# A minibinder at the strand edge of a NIPSNAP family protein

A phenylalanine on an accessible β-strand marks the site studied here, on a NIPSNAP family containing protein from Bacillales. A helical surface rich in polar and charged side chains lies beside this strand, and a loop containing a proline precedes it. The starting binder was a miniprotein of 64 residues. All structures and binding effects described here were computational predictions, and none was measured experimentally.

Target sequence: MLYELRIYDVNPGKMKVIQDRFKDHVIQLFMNHGMKITHFWEDADDANNRLYYVVEHANMETRNLNYNRFRNDPEWMEVKRISELDGPLVNKQESIFMKIQRFSKINKNITSP

Starting binder sequence: MTEKELKEEADLFLEEADIENAVDVRYVMEYVTVDGERMFKITVRIVYKDGSVQELTLMAPAEN

Here is the predicted structure of the unmutated complex.
């Protein structure tokens, strides 16, 4: 399993817009394209305008196939276009790719039906 | 190149890299200003167990 921590630096005034975009569209669109969001956090200090989420992938090749399909989905393209009529919601995004350690028991036996 | 094409090229770089032997894999997308022009920049940086580094930097004019 490959895990991707995604960190968004959200533009001023855009936090509600981007959170609504996740809730109303992106979580389902990711799932439709085989990408599971396992965790979602907002920065504990609201002044940082930052959000975090983790996506689970089988491997890098599968991540790239699934994300490319999502990126080219006309439903996503329209959602992005409408939500960003007043400019992009995110100024910077960082992805950190992570692997679960063998000794970790927290998520060791999680299975998805 | 478009922002989408930069993302696709960076994705290919990650796929072709030996990330199984990496200790740090980072992918950054950001908007920056270069000589008064707003640019979309992607940086991919991979650090391996032996301390060697593989990097890709891509830039294109921002699309909005």
């Amino acid at each position: 399993m490959l895990y991707e921590l995604r960190i968004y630096d959200v533009n001023p005034g855009k936090m509600k817009v981007i959170q609504d975009r996740f809730k109303d569209h992106v979580i389902q669109l990711f799932m439709n394209h085989g990408m599971k969001i396992t965790h979602f956090w907002e920065d504990a200090d609201d002044a940082n305008n930052r959000l975090y989420y983790v996506v689970e992938h089988a491997n890098m090749e599968t991540r790239n196939l699934n994300y490319n399909r999502f990126r080219n989905d006309p439903e996503w393209m329209e959602v992005k276009r409408i939500s960003e009529l007043d400019g992009p919601l995110v100024n910077k995004q960082e992805s950190i790719f992570m692997k679960i350690q063998r000794f970790s028991k927290i998520n060791k036996n999680i299975t998805s039906p | 190149m478009t922002e989408k094409e930069l993302k696709e090229e960076a994705d290919l770089f990650l796929e072709e890299a030996d990330i199984e032997n990496a200790v740090d894999v980072r992918y950054v997308m950001e908007y920056v200003t270069v000589d008064g022009e707003r640019m979309f920049k992607i940086t991919v940086r991979i650090v391996y167990k032996d301390g060697s580094v593989q990097e890709l930097t891509l830039m294109a004019p921002a699309e909005n």

In the starting model, the binder's first strand paired with the target's strand. Binder residues Val25, Tyr27, Met29 and Tyr31 made backbone hydrogen bonds to target Phe97, Ser95, Gln93 and Asn91, respectively. The binder's first helix lay against the target's helical surface, from Met60 to Asn72. Each design was made from, and compared with, the best design up to that point, termed the parent. All changes were in the binder.

## The start of the helix and the paired strand

The first design, K4L/E8S, altered two residues early in the binder's helix. Lys4 had formed a hydrogen bond with target Asn72, while Glu8 had only grazed Asn68, Arg71 and Asn72. Predicted binding was essentially unchanged, and the parent was kept. Leu4 rested against Arg71, Ser8 remained at the fringe of Asn68, and binder Glu15 gained a hydrogen bond to target Asn64. The bond to Asn72 thus appeared dispensable, although the new contacts may have offset its loss.

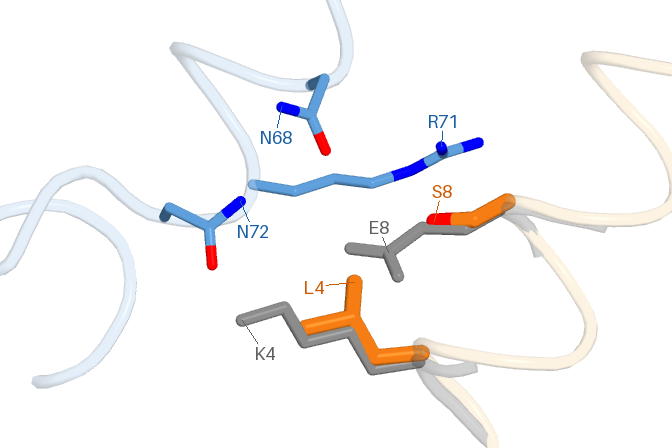
The K4L/E8S changes near target Asn68, Arg71 and Asn72, with old side chains in gray, new ones in orange and target residues in blue. In every panel, a dashed line is a polar contact in that particular model; some don't hold up in repeat predictions, and the text doesn't count them.

On the binder's strand, V28T replaced a valine that lay against target Lys92 and Glu94. The change was predicted to be tolerated, but brought no gain and was not adopted. Thr28 kept only the contact with Lys92. Threonine shares the β-branched shape of valine and also suits a strand, which probably explained the similar result.

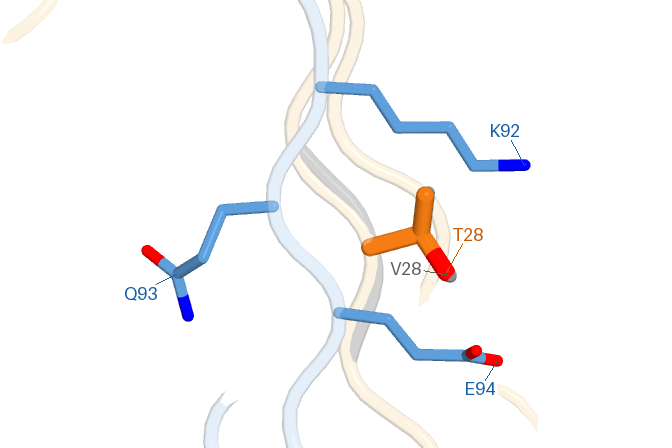
The V28T change beside target Lys92, Gln93 and Glu94.

Y31F removed the hydroxyl from binder Tyr31, which packed against target Pro88 and Asn91 and bonded to the backbone of the latter. This design scored level with the parent, which stayed in place. Phe31 reproduced all of these contacts, suggesting that the hydroxyl contributed little.

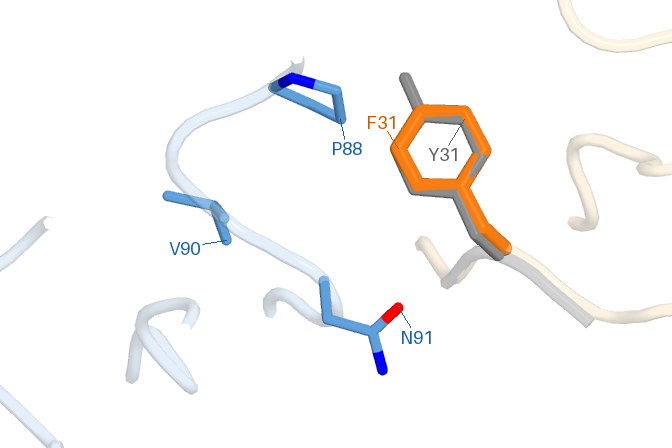
The Y31F change with target Pro88, Val90 and Asn91.

Binder Arg26, which formed a salt bridge with target Glu94 and leaned on Ile96, was exchanged in R26H. Predicted binding was again unchanged, and arginine was retained. His26 made a hydrogen bond to Glu94 without the Ile96 contact, and binder Tyr27 gained packing against target Ser95. A shorter polar partner for Glu94 was apparently sufficient.

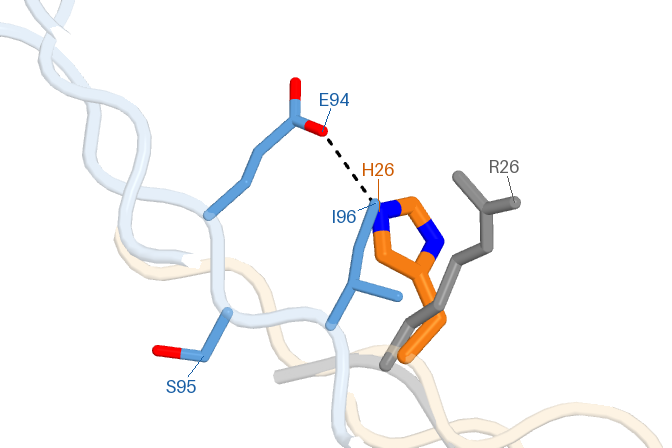
The R26H change opposite target Glu94, Ser95 and Ile96.

V25A shortened the binder residue that met target Phe97 through both packing and a backbone hydrogen bond. Alanine was predicted to be tolerated, though it did not displace the parent. Both interactions persisted, so a single methyl group seemed to be enough at this position.

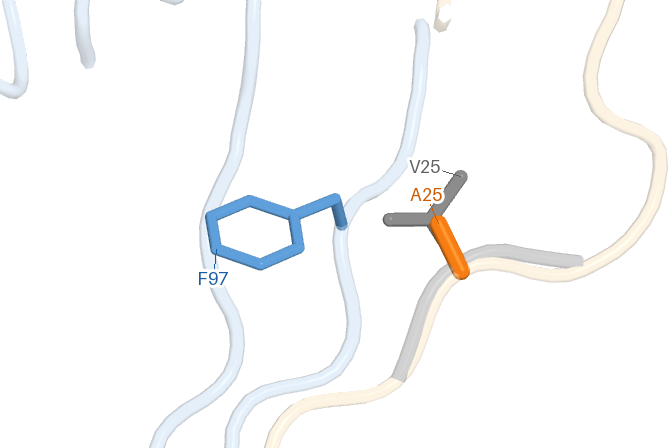
The V25A change next to target Phe97.

## The middle of the helix and the Pro88 loop

D11Q/E15Y changed two acidic residues of the binder's helix. Asp11 had formed salt bridges with target Arg63 and Arg71, and had met target Asn64 through packing and a hydrogen bond involving the backbone. Glu15 had lain against target Glu61, close to a like charge. Predicted binding was reduced, and the design was set aside. Gln11 made only a hydrogen bond to Arg71, while Tyr15 packed on Glu61. Removing a carboxylate that served two arginines was a plausible cause, but the tyrosine could also have contributed.

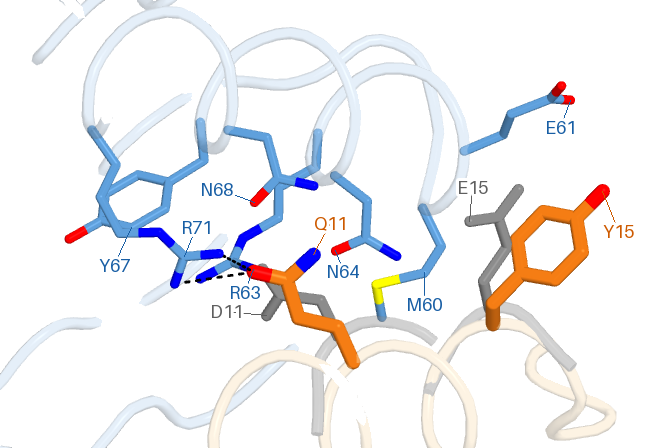
The D11Q/E15Y changes facing target Glu61, Arg63, Asn64 and Arg71.

At the binder's C-terminus, N64I replaced an asparagine that scarcely reached target Pro88. The design was comparable to the parent by the score and was not carried forward. Ile64 packed against Gly87 and Pro88, but this added contact brought no evident benefit, perhaps because a terminal residue is relatively mobile.

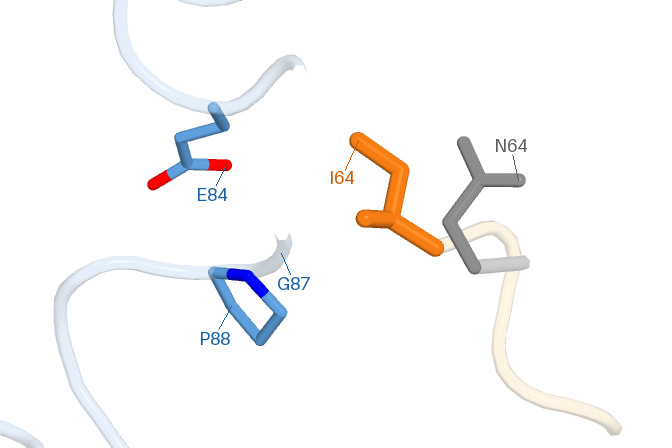
The N64I change near target Glu84, Gly87 and Pro88.

Y31K placed a lysine where the binder's tyrosine had met target Pro88 and Asn91. This was predicted to be severely damaging, and the parent was retained. The complex could no longer be modelled with confidence, so no new contacts could be assigned. Since phenylalanine had been tolerated, the position probably needed a broad, nonpolar face. Aromatic rings stack well against proline, and a flexible, charged lysine is a poor substitute.

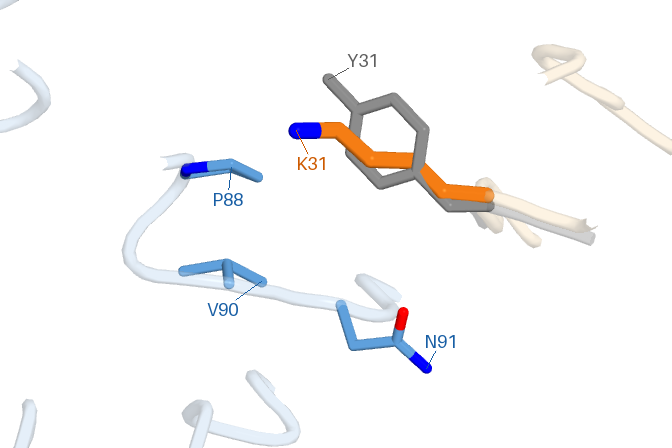
The Y31K variant laid onto the parent's pose, with target Pro88, Val90 and Asn91.

## The surface around Met60 and Phe97

In K7P/L14A, both changes fell in the binder's helix, where Lys7 had rested on target Arg71 and Leu14 on Met60 and Phe97. The design was inferior by the score and was dropped. Pro7 still touched Arg71, but Ala14 had no consistent contact with the target, and binder Lys4 lost its hydrogen bond to Asn72. Alanine was probably too short to cover the hydrophobic patch, and proline, which lacks a backbone NH, may have disturbed the helix. The two effects could not be separated.

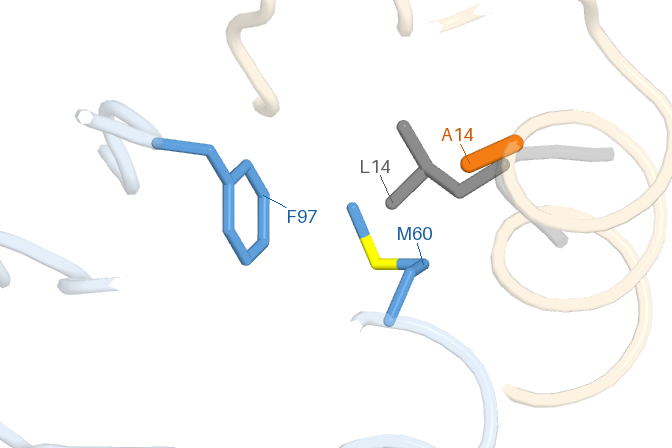
The L14A change of K7P/L14A beside target Met60 and Phe97.

L14Y/Y27F altered two binder residues that shared target Phe97. Leu14 also touched Met60, and Tyr27 bonded to the backbone of Ser95. Predicted binding was reduced, so neither change was kept. Tyr14 still reached Met60 and Phe97, whereas Phe27 retained the backbone bond but packed on Ser95 instead of Phe97. Binder Glu15 also lost contact with target Glu61. A rigid ring at position 14 may have shifted the helix, although the missing hydroxyl at position 27 remained another possible cause.

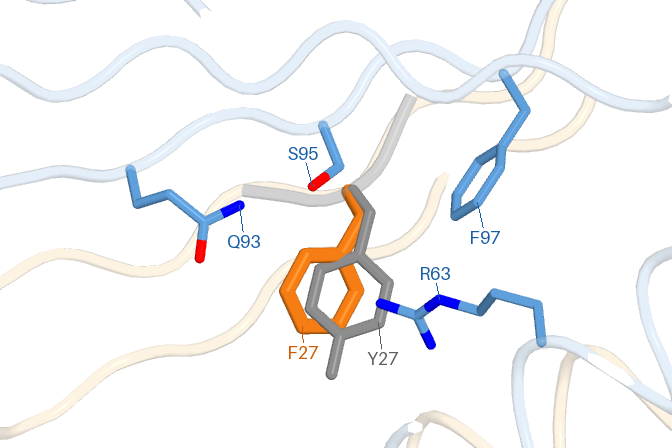
The Y27F change of L14Y/Y27F among target Arg63, Gln93, Ser95 and Phe97.

V25Y introduced a ring at the binder valine that packed against target Phe97 and paired with its backbone. The change was predicted to be damaging and was discarded. Tyr25 kept both interactions and also reached Met60. Elsewhere in the binder, Tyr27 gained contact with target Ser95, and Glu15 no longer packed on Glu61. Given that valine and alanine had both been accommodated, tyrosine probably crowded this corner despite its additional contact.

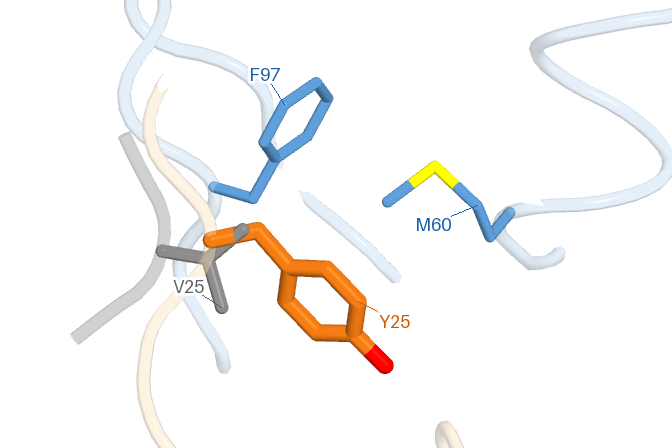
The V25Y change against target Met60 and Phe97.

## The polar surfaces of the helix and strand

E8M/R26Y combined changes at binder Glu8, which only brushed target Asn68, Arg71 and Asn72, and binder Arg26, which engaged Glu94 and Ile96. The design was far inferior by the score, and the parent stood. No reliable bound arrangement emerged, leaving no contacts to explain the result. Serine at position 8 and histidine at position 26 had been tolerated in earlier designs, so larger, more hydrophobic replacements may have been unsuitable at one or both positions.

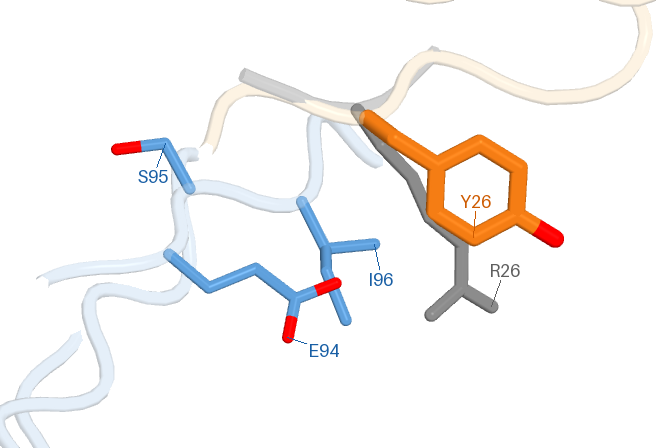
The R26Y change of E8M/R26Y, laid onto the parent's pose beside target Glu94, Ser95 and Ile96.

K7E reversed the charge of the binder lysine that lay against target Arg71. Predicted binding was improved, and this design became the parent. Glu7 kept the packing and added a salt bridge to Arg71, against which binder Lys4 now also rested. Replacing a like charge with an opposite one was the likely source of the gain, since it gave Arg71 a second acidic partner alongside binder Asp11.

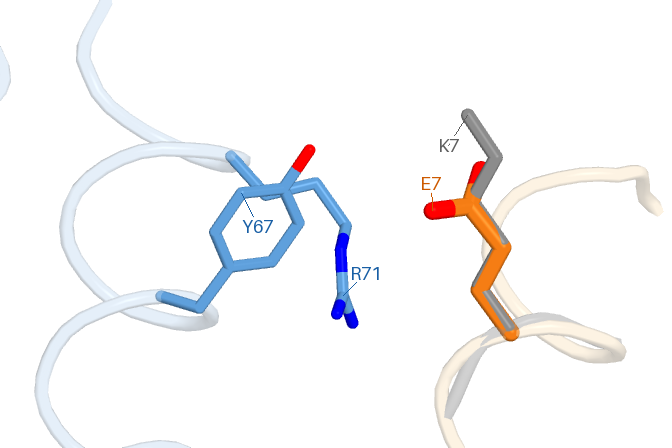
The K7E change near target Tyr67 and Arg71.

On this background, M29D replaced the binder methionine that packed against target Gln93 and paired with its backbone. The change was predicted to be advantageous and was carried forward with K7E. Asp29 retained only the backbone bond. Binder Tyr27 shifted its packing from target Phe97 to Ser95, and Glu7 lost its packing on Arg71 while keeping the salt bridge. These contacts did not readily explain the improvement, though a small polar residue may have suited the surroundings of Gln93.

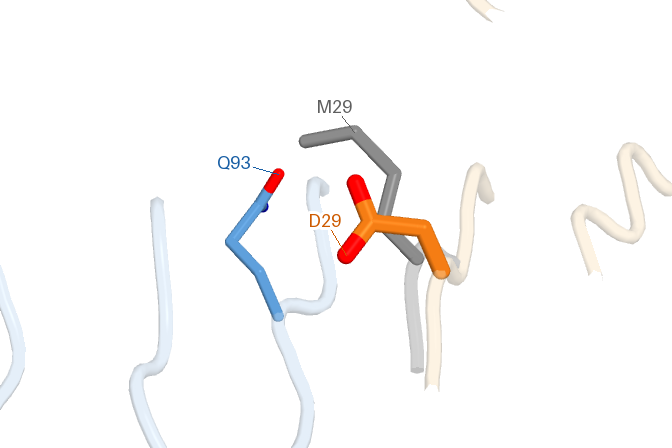
The M29D change opposite target Gln93.

E15M removed the charge from binder Glu15, which in this parent lay against target Glu61 and formed a hydrogen bond with target Asn64. Predicted binding was about the same, and glutamate was retained. Met15 packed on both residues, while binder Asp11 lost its packing on target Asn64. Any relief of repulsion may have been offset by the loss of that contact and of the hydrogen bond.

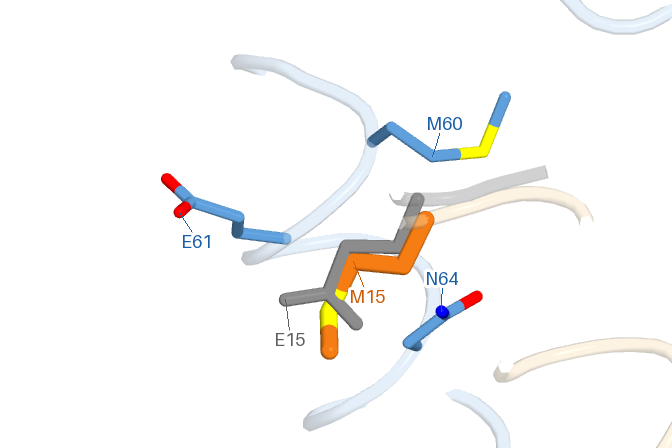
The E15M change with target Met60, Glu61 and Asn64.

## The hydrophobic patch and the binder's C-terminus

L14M/N64W changed binder Leu14, which covered target Met60 and Phe97, and binder Asn64, which made only marginal contact with Pro88. The design was superior by the score and replaced the parent. Met14 touched the same residues as leucine had, and Trp64 packed against Gly87 and Pro88. Flexible methionine may have fitted the patch more closely, and the broad indole ring may have covered the loop better than isoleucine, which had reached the same residues without benefit. Neither change was tested alone, so the gain belonged to the pair.

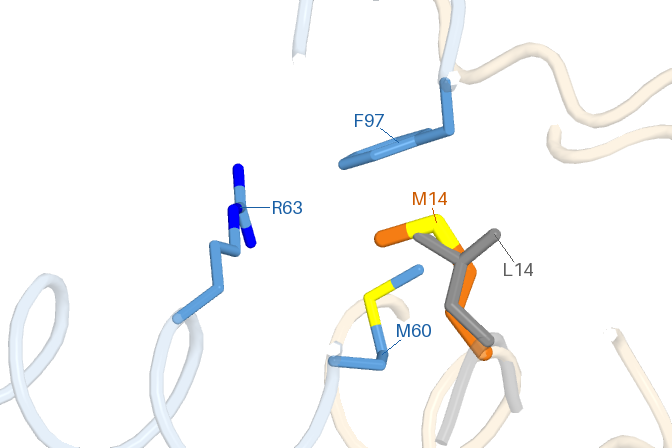
The L14M change of L14M/N64W beside target Met60, Arg63 and Phe97.

## Requirements of the interface

The best design overall carried K7E/L14M/M29D/N64W. Its predicted binding was greatly improved over the start, and its interface was modelled with confidence.

Final binder sequence: MTEKELEEEADLFMEEADIENAVDVRYVDEYVTVDGERMFKITVRIVYKDGSVQELTLMAPAEW

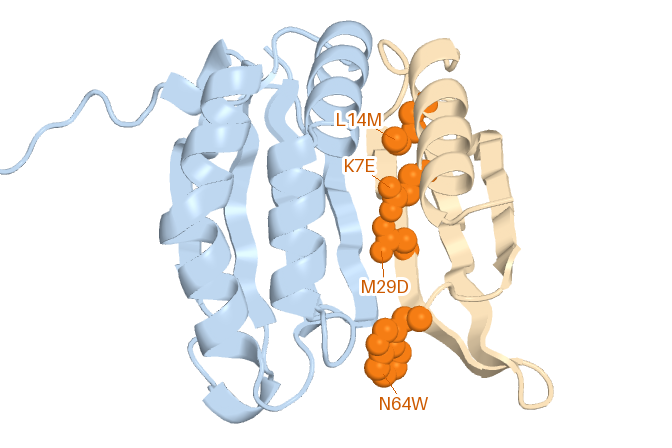
The final complex, with the target in pale blue, the binder in pale orange and side chains that differ from the start as orange spheres.

The predictions favored a binder that paired with the target's strand through the backbone of positions 25, 27, 29 and 31. Along this binder strand, they favored a small side chain at 25, aspartate over methionine at 29, and an aromatic ring at 31 against target Pro88. Tyrosine was retained at 27, arginine or histidine served at 26 opposite target Glu94, and valine or threonine suited 28.

On the binder's helix, the best model had acidic residues at 7 and 11 facing target Arg71 and Arg63, and a nonpolar, nonaromatic residue at 14 covering Met60 and Phe97. Methionine there was favored together with tryptophan at binder position 64, against the target's Gly87–Pro88 loop. Binder positions 4 and 15 allowed some variation.

The clearest changes to avoid, according to the predictions, were lysine at binder position 31 and tyrosine at 25, along with a return to lysine at 7. The combinations D11Q/E15Y, K7P/L14A, L14Y/Y27F and especially E8M/R26Y were also disfavored, although the contribution of each individual change remained unresolved.